# Antibody Fv variants against a DUF5678 domain-containing protein

The target was a DUF5678 domain-containing protein from the TACK group.

Target sequence: MAVTQDFNWITQRYPELQRKYPSRYIAVKNGKVVASGRDFGKVYDAAVRRVKKDFVTGYILSGEPFVLDTRLQHLHYTV

Starting Fv: VH: QVQLVQSGAEVKKPGASVKVSCKAFGYTFTDYFIHWVRQAPGQGLEWVGWIDPEDGDANYAQKFQGRVTMTRDTSISTAYMELSRLRSDDTAVYYCARRFGGSPGLGIWGQGTMVTVSS VL: DIQMTQSPSSVSASVGDRVTIACRASESILNNLNWYQQRPGKAPQLLIYANSNLESGVPSRFSGSGSGTDFTLTINSLQPEDFATYYCQQENADPYTFGGGTKLEIK

All structures and outcomes were computed, and none was measured in a laboratory.

## CDR-H3 and the surrounding loops

The first mutant combined heavy G102I in CDR-H3 with light L30G in CDR-L1 (each chain is numbered sequentially). Heavy G102 had hydrogen-bonded through its backbone to target Y25, and light L30 had rested against target Y77. Predicted affinity turned out lower than for the starting parent sequence. No reliable binding mode emerged, and either added bulk or lost leucine packing could have been responsible.

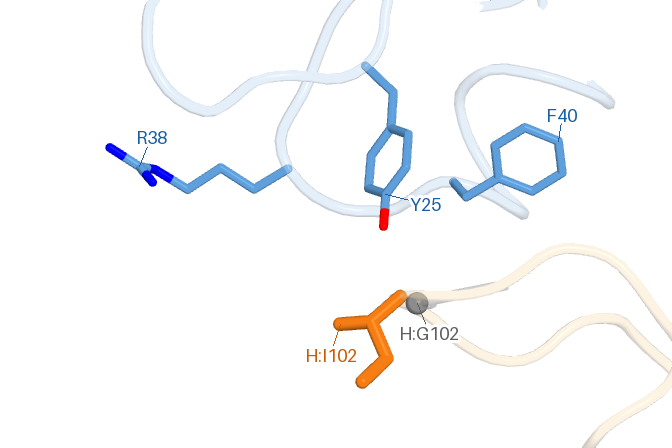
Heavy G102I near target Y25, R38 and F40, with the old side chain in gray, the new one in orange and target residues in blue. Dashes in these pictures mark polar contacts in a single prediction; the discussion ignores those that don't recur across predictions.

Heavy L106F, at a CDR-H3 position without stable target contact, was paired with light L30F, which replaced the leucine against target Y77. Modelled binding showed a gain, and this mutant became the parent sequence. Heavy F106 made no lasting contact and light F30 only grazed target T4, so the contacts did not explain the gain.

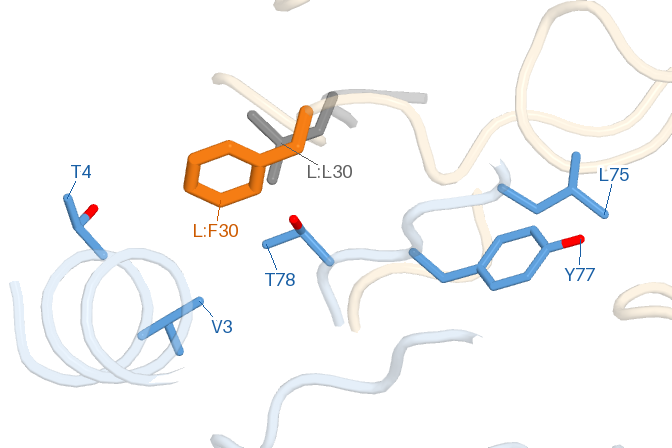
Light L30F near target V3, T4 and Y77.

Heavy D55P altered a CDR-H2 residue that had brushed target R49, while light A50S altered a CDR-L2 residue with no consistent contact. Engagement with the target was predicted to fade sharply. The complex could not be modelled with confidence. Proline may have distorted CDR-H2, although its effect was not isolated.

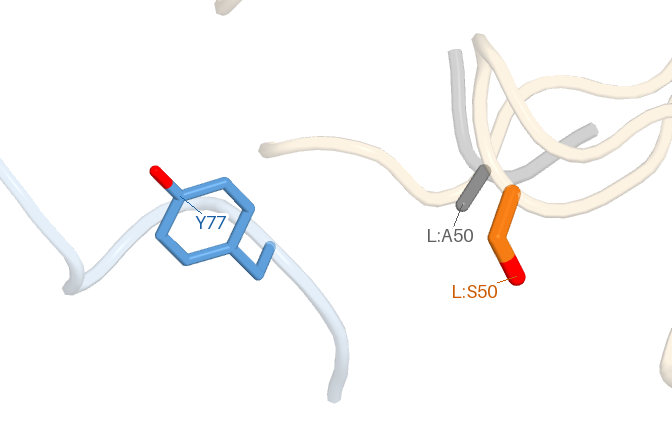
Light A50S near target Y77.

Heavy R99K replaced a CDR-H3 arginine that had formed a salt bridge with target D45 and lain against target F40, G41 and Y44. Computed affinity turned out far lower, with no dependable binding mode. Because lysine kept the positive charge, the site probably required the reach or the flat, hydrogen-bonding guanidinium group of arginine.

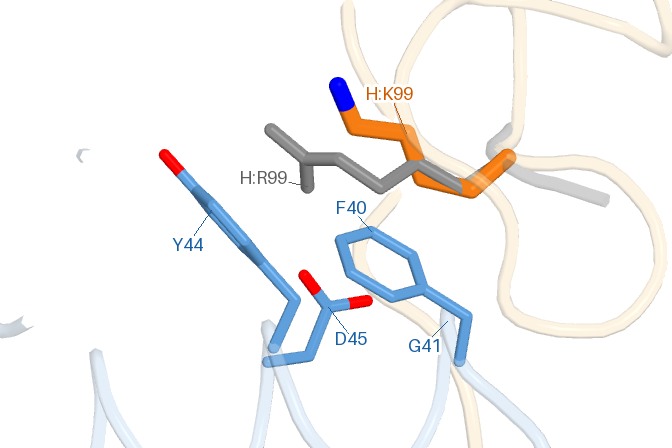
Heavy R99K laid onto the earlier pose, with target F40, G41, Y44 and D45.

Light N53I changed a CDR-L2 residue that had no persistent target contact. The predicted result was a loss of binding relative to the parent sequence. Isoleucine formed no stable contact either, leaving the loss unexplained.

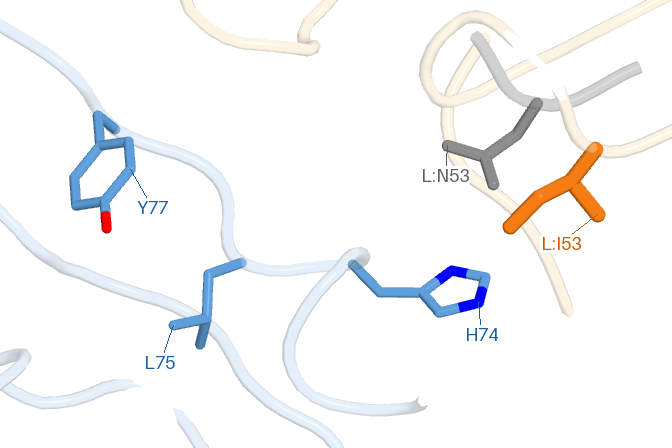
Light N53I near target H74, L75 and Y77.

Heavy G102T added a small polar side chain where the backbone had bonded to target Y25. Engagement was predicted to intensify, and the mutation was carried forward. The backbone bond persisted, and light N32 gained a hydrogen bond to the backbone of target Y77. Meanwhile, heavy W50 lost its packing against target V48, and light Y96 its hydrogen bond to target Y44. Threonine may therefore have acted indirectly, by shifting how the loops sat on the target.

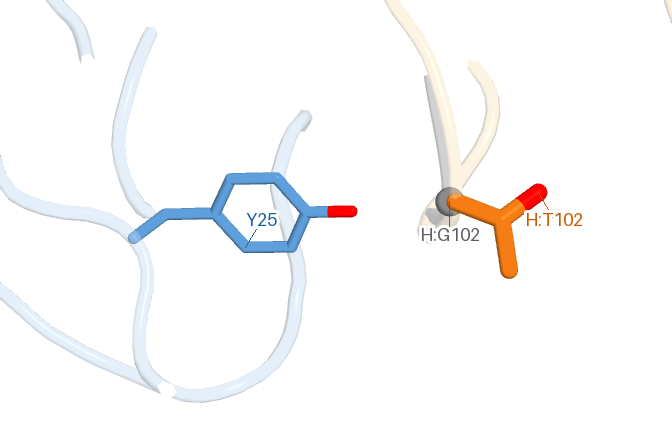
Heavy G102T beside target Y25.

Heavy S103E and light A50Q replaced residues in marginal contact with target F40 and H76, respectively. Predicted affinity following these mutations was far lower, and the Fv could not be placed reliably. Either longer side chain might have crowded the interface.

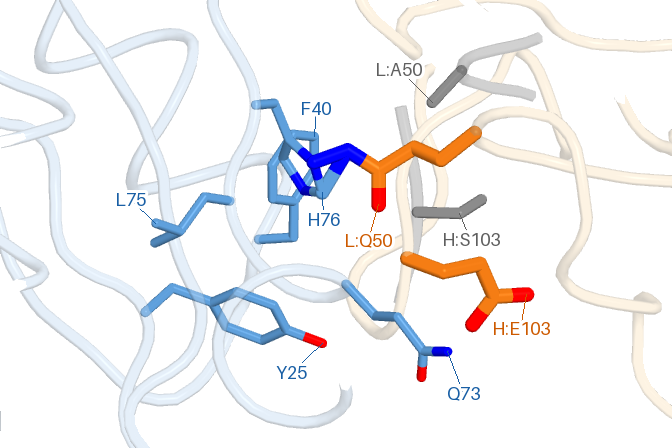
Light A50Q and heavy S103E near target Y25, F40 and H76.

Heavy R99L was combined with heavy G101E. The arginine had paired with target D45, and the glycine had shared a backbone-to-backbone hydrogen bond with target F40. Modelled binding showed a large loss, with no well-defined complex. Removing a positive charge and adding a negative one plausibly suited the acidic target residues D39 and D45 poorly.

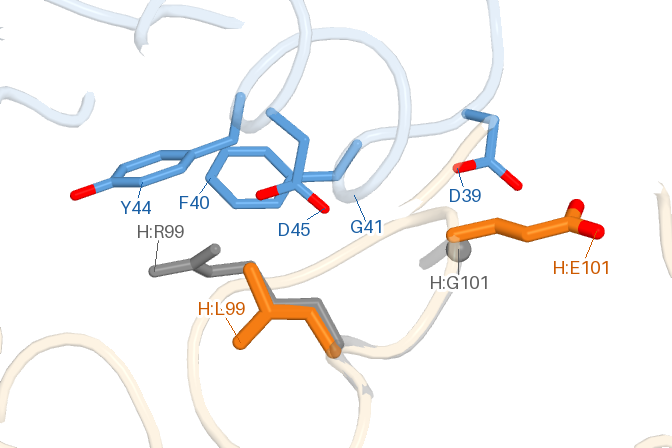
Heavy R99L and G101E laid onto the earlier pose, with target D39, F40, Y44 and D45.

Heavy F100G was tested with the reversion light F30L. Heavy F100 had bonded backbone to backbone with target G41, and in the current parent sequence light F30 lay against target Y77 and V79. Engagement was expected to strengthen, and both mutations were kept. Heavy G100 retained the backbone bond, whereas light L30 made no stable contact. The heavy-chain ring thus appeared dispensable, and glycine may have eased the loop's conformation, but neither mutation could be credited alone.

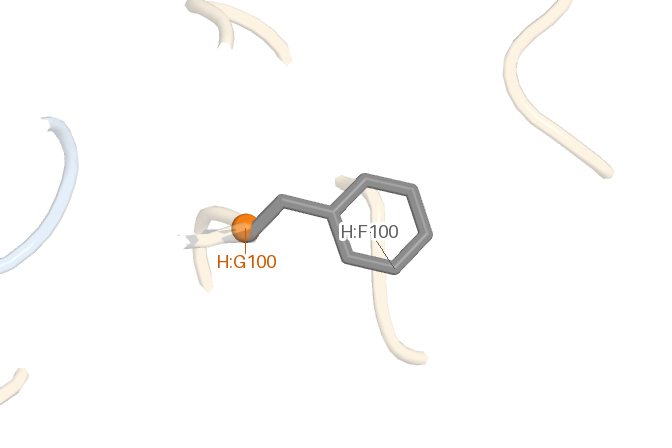
Heavy F100G, with no target residue close enough to be drawn.

## The heavy-chain loops along target D39 to K52

Heavy F33Y in CDR-H1 accompanied heavy D52E in CDR-H2. Heavy F33 had packed against target D45 and V48 and bonded to D45 through its backbone, while heavy D52 had formed a salt bridge with target R49. Computed affinity turned out far lower, and no trustworthy pose was obtained. Both substitutions were conservative, suggesting that at least one site had little room for an added hydroxyl or methylene group.

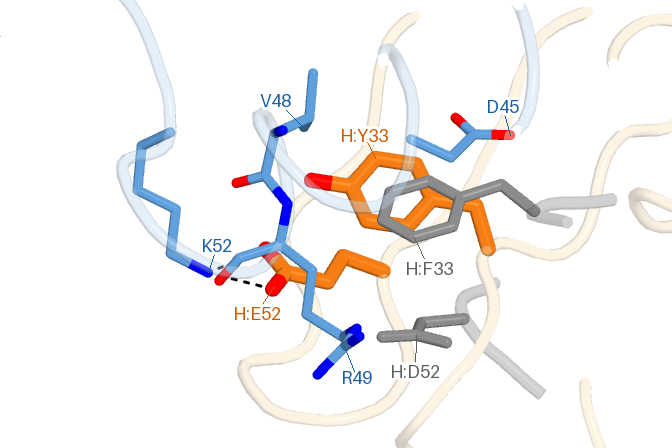
Heavy F33Y and D52E near target D45, V48, R49 and K52.

Heavy F33N replaced the same phenylalanine, together with heavy P104Y at a CDR-H3 proline that had rested on target F40 and Y77. The predicted result was a large loss of binding relative to the parent sequence. The new contacts could not be resolved. Asparagine may have given up hydrophobic packing, or tyrosine may have disrupted a turn shaped by proline.

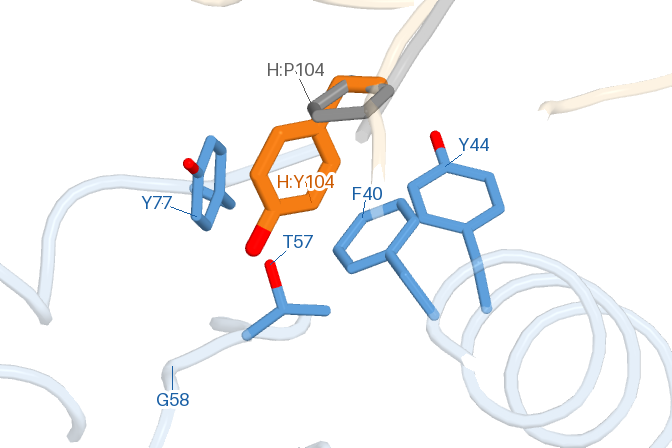
Heavy P104Y laid onto the earlier pose, with target F40, Y44 and Y77.

Heavy G101R, at the backbone contact with target F40, was paired with light L30G, where the leucine now had no regular partner. Engagement was predicted to fade markedly. Yet heavy R101 kept the backbone bond and added both packing and a salt bridge with target D39, while light G30 remained without stable contact. These contacts did not account for the loss, and a new salt bridge was evidently no guarantee of improvement.

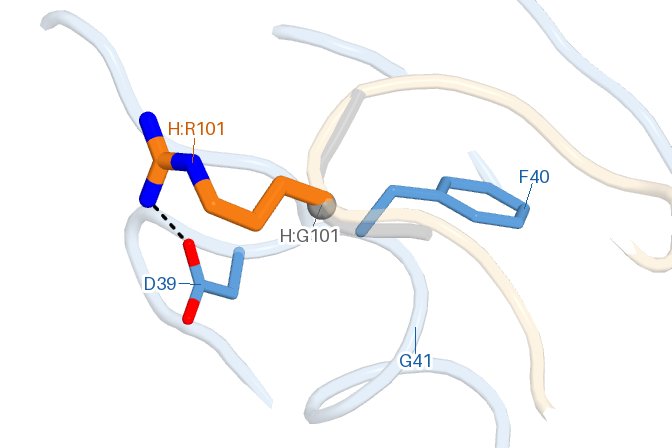
Heavy G101R near target D39, F40 and G41.

Heavy D31P and heavy R99V replaced residues that had formed salt bridges with target K42 and D45, respectively. Modelled affinity turned out far lower, with no reliable placement of the Fv. Neither new side chain carried a charge, so the mutant probably lost its electrostatic match to this target helix.

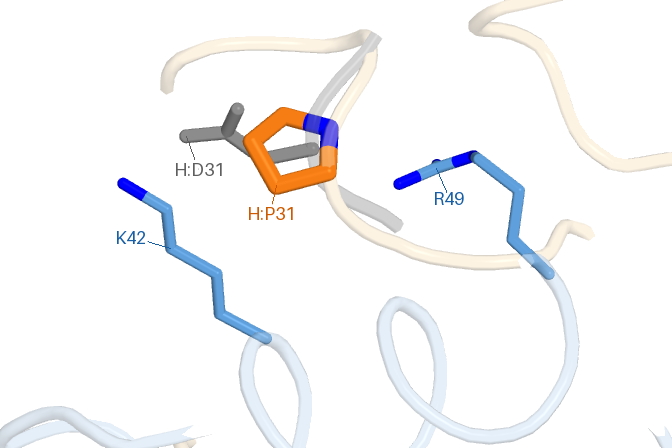
Heavy D31P laid onto the earlier pose, with target K42 and R49.

Heavy Y32D replaced a CDR-H1 tyrosine that had hydrogen-bonded to target D39 and lain across target D39, G41 and K42. Predicted binding showed a large loss, and the binding mode was uncertain. Aspartate probably could not fill the ring's place and may have been repelled by target D39.

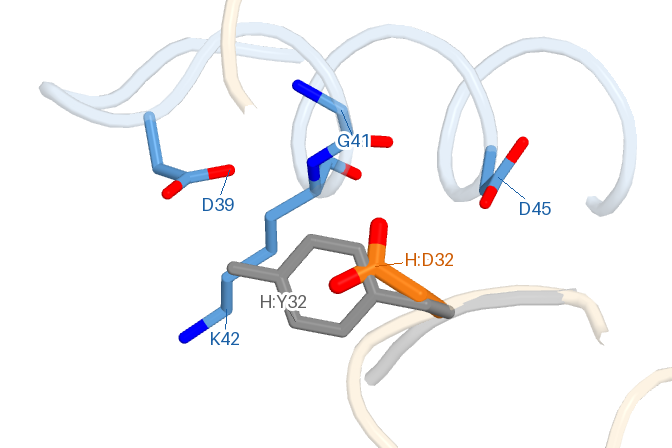
Heavy Y32D laid onto the earlier pose, with target D39, G41, K42 and D45.

## The CDR-H3 backbone and the light-chain edge

Heavy G100I placed a branched side chain where glycine had bonded to the backbone of target G41. Engagement was predicted to weaken. The hydrogen bond survived, but isoleucine added no contact. Together with the earlier replacement of phenylalanine, this suggested that the position served the loop's shape, for which the flexibility of glycine was useful.

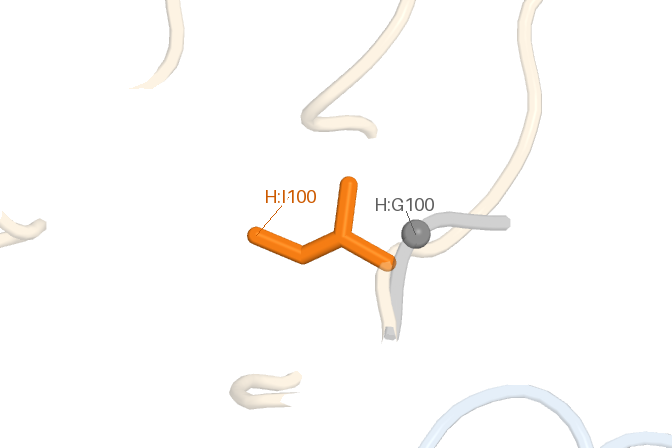
Heavy G100I, with no target residue near enough to be shown.

Light L30I and light N31D changed adjacent CDR-L1 residues, the first without stable contact and the second just reaching target H76. Computed affinity was essentially unchanged, and the parent sequence was retained. Light I30 packed against target Y77, light D31 had no lasting partner, and heavy R99 lost its packing against target G41. These differences may have been minor or may have offset one another.

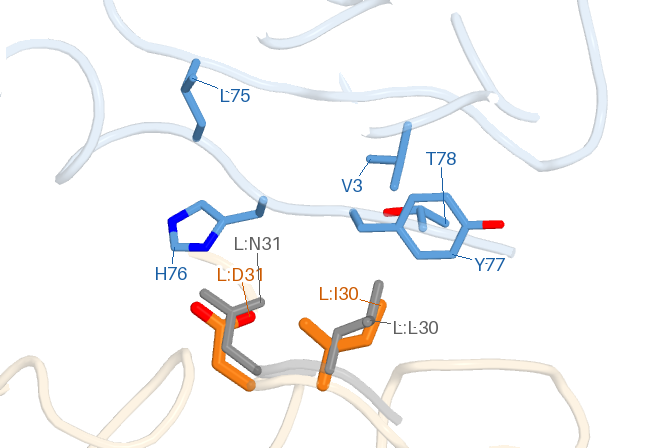
Light L30I and N31D near target V3, H76 and Y77.

Heavy G101I was combined with light E91H in CDR-L3. The glycine had bonded to the backbone of target F40, and the glutamate had only skimmed target Y44 and T78. Modelled binding showed a gain over the parent sequence, and both mutations were adopted. Heavy I101 kept the backbone bond and packed against target D39. Light H91 hydrogen-bonded to and lay against target Y44, which also gained contact with heavy P104. Closer packing at either site could have produced the gain.

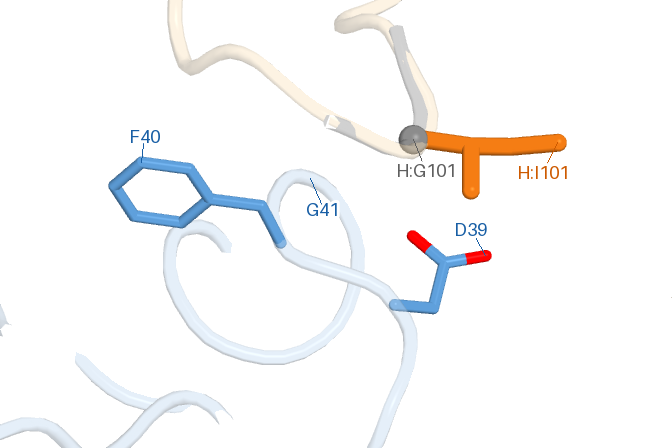
Heavy G101I near target D39, F40 and G41.

## The whole interface

The best design carried heavy F100G, G101I, G102T and L106F with light E91H, light position 30 having returned to leucine. It was predicted to bind far better than the starting Fv, and its interface was modelled with confidence.

Best design: VH: QVQLVQSGAEVKKPGASVKVSCKAFGYTFTDYFIHWVRQAPGQGLEWVGWIDPEDGDANYAQKFQGRVTMTRDTSISTAYMELSRLRSDDTAVYYCARRGITSPGFGIWGQGTMVTVSS VL: DIQMTQSPSSVSASVGDRVTIACRASESILNNLNWYQQRPGKAPQLLIYANSNLESGVPSRFSGSGSGTDFTLTINSLQPEDFATYYCQQHNADPYTFGGGTKLEIK

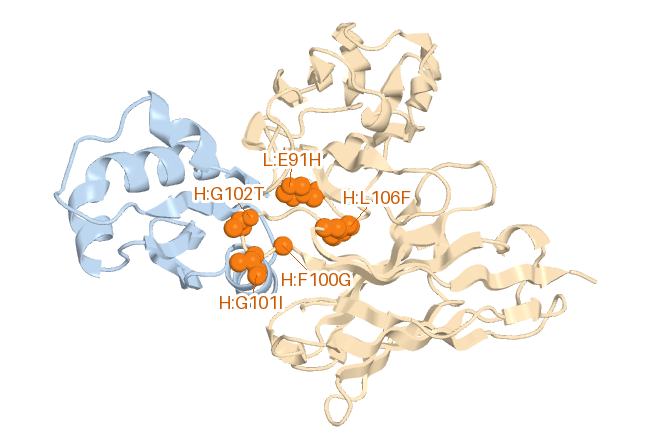
The final complex, with the target in pale blue, the Fv in pale orange and side chains that differ from the start as orange spheres.

The predictions favored a heavy chain that complemented the target from D39 to K52. Arginine at heavy 99, opposite target D45, and tyrosine at heavy 32, over target D39 to K42, had the clearest support from single mutations. Acidic heavy D31, D52 and D57 paired with target K42, R49 and K52, while heavy F33 and P104 supplied nonpolar packing, although none of these was tested alone.

In CDR-H3, the favored arrangement kept backbone hydrogen bonds to target G41 and F40 through glycine at heavy 100 and isoleucine at heavy 101, followed by threonine at heavy 102. The isoleucine was supported only jointly with histidine at light 91, which engaged target Y44. Contact between light 30 and target Y77 appeared optional.

The predictions disfavored replacing heavy R99, even with lysine, as well as aspartate at heavy 32 and isoleucine at heavy 100 or light 53. On the weaker evidence of double mutants, they also argued against charged residues at heavy 101 or 103, proline at heavy 31 or 55, glycine at light 30, and changes to heavy F33, D52 or P104 or to light A50.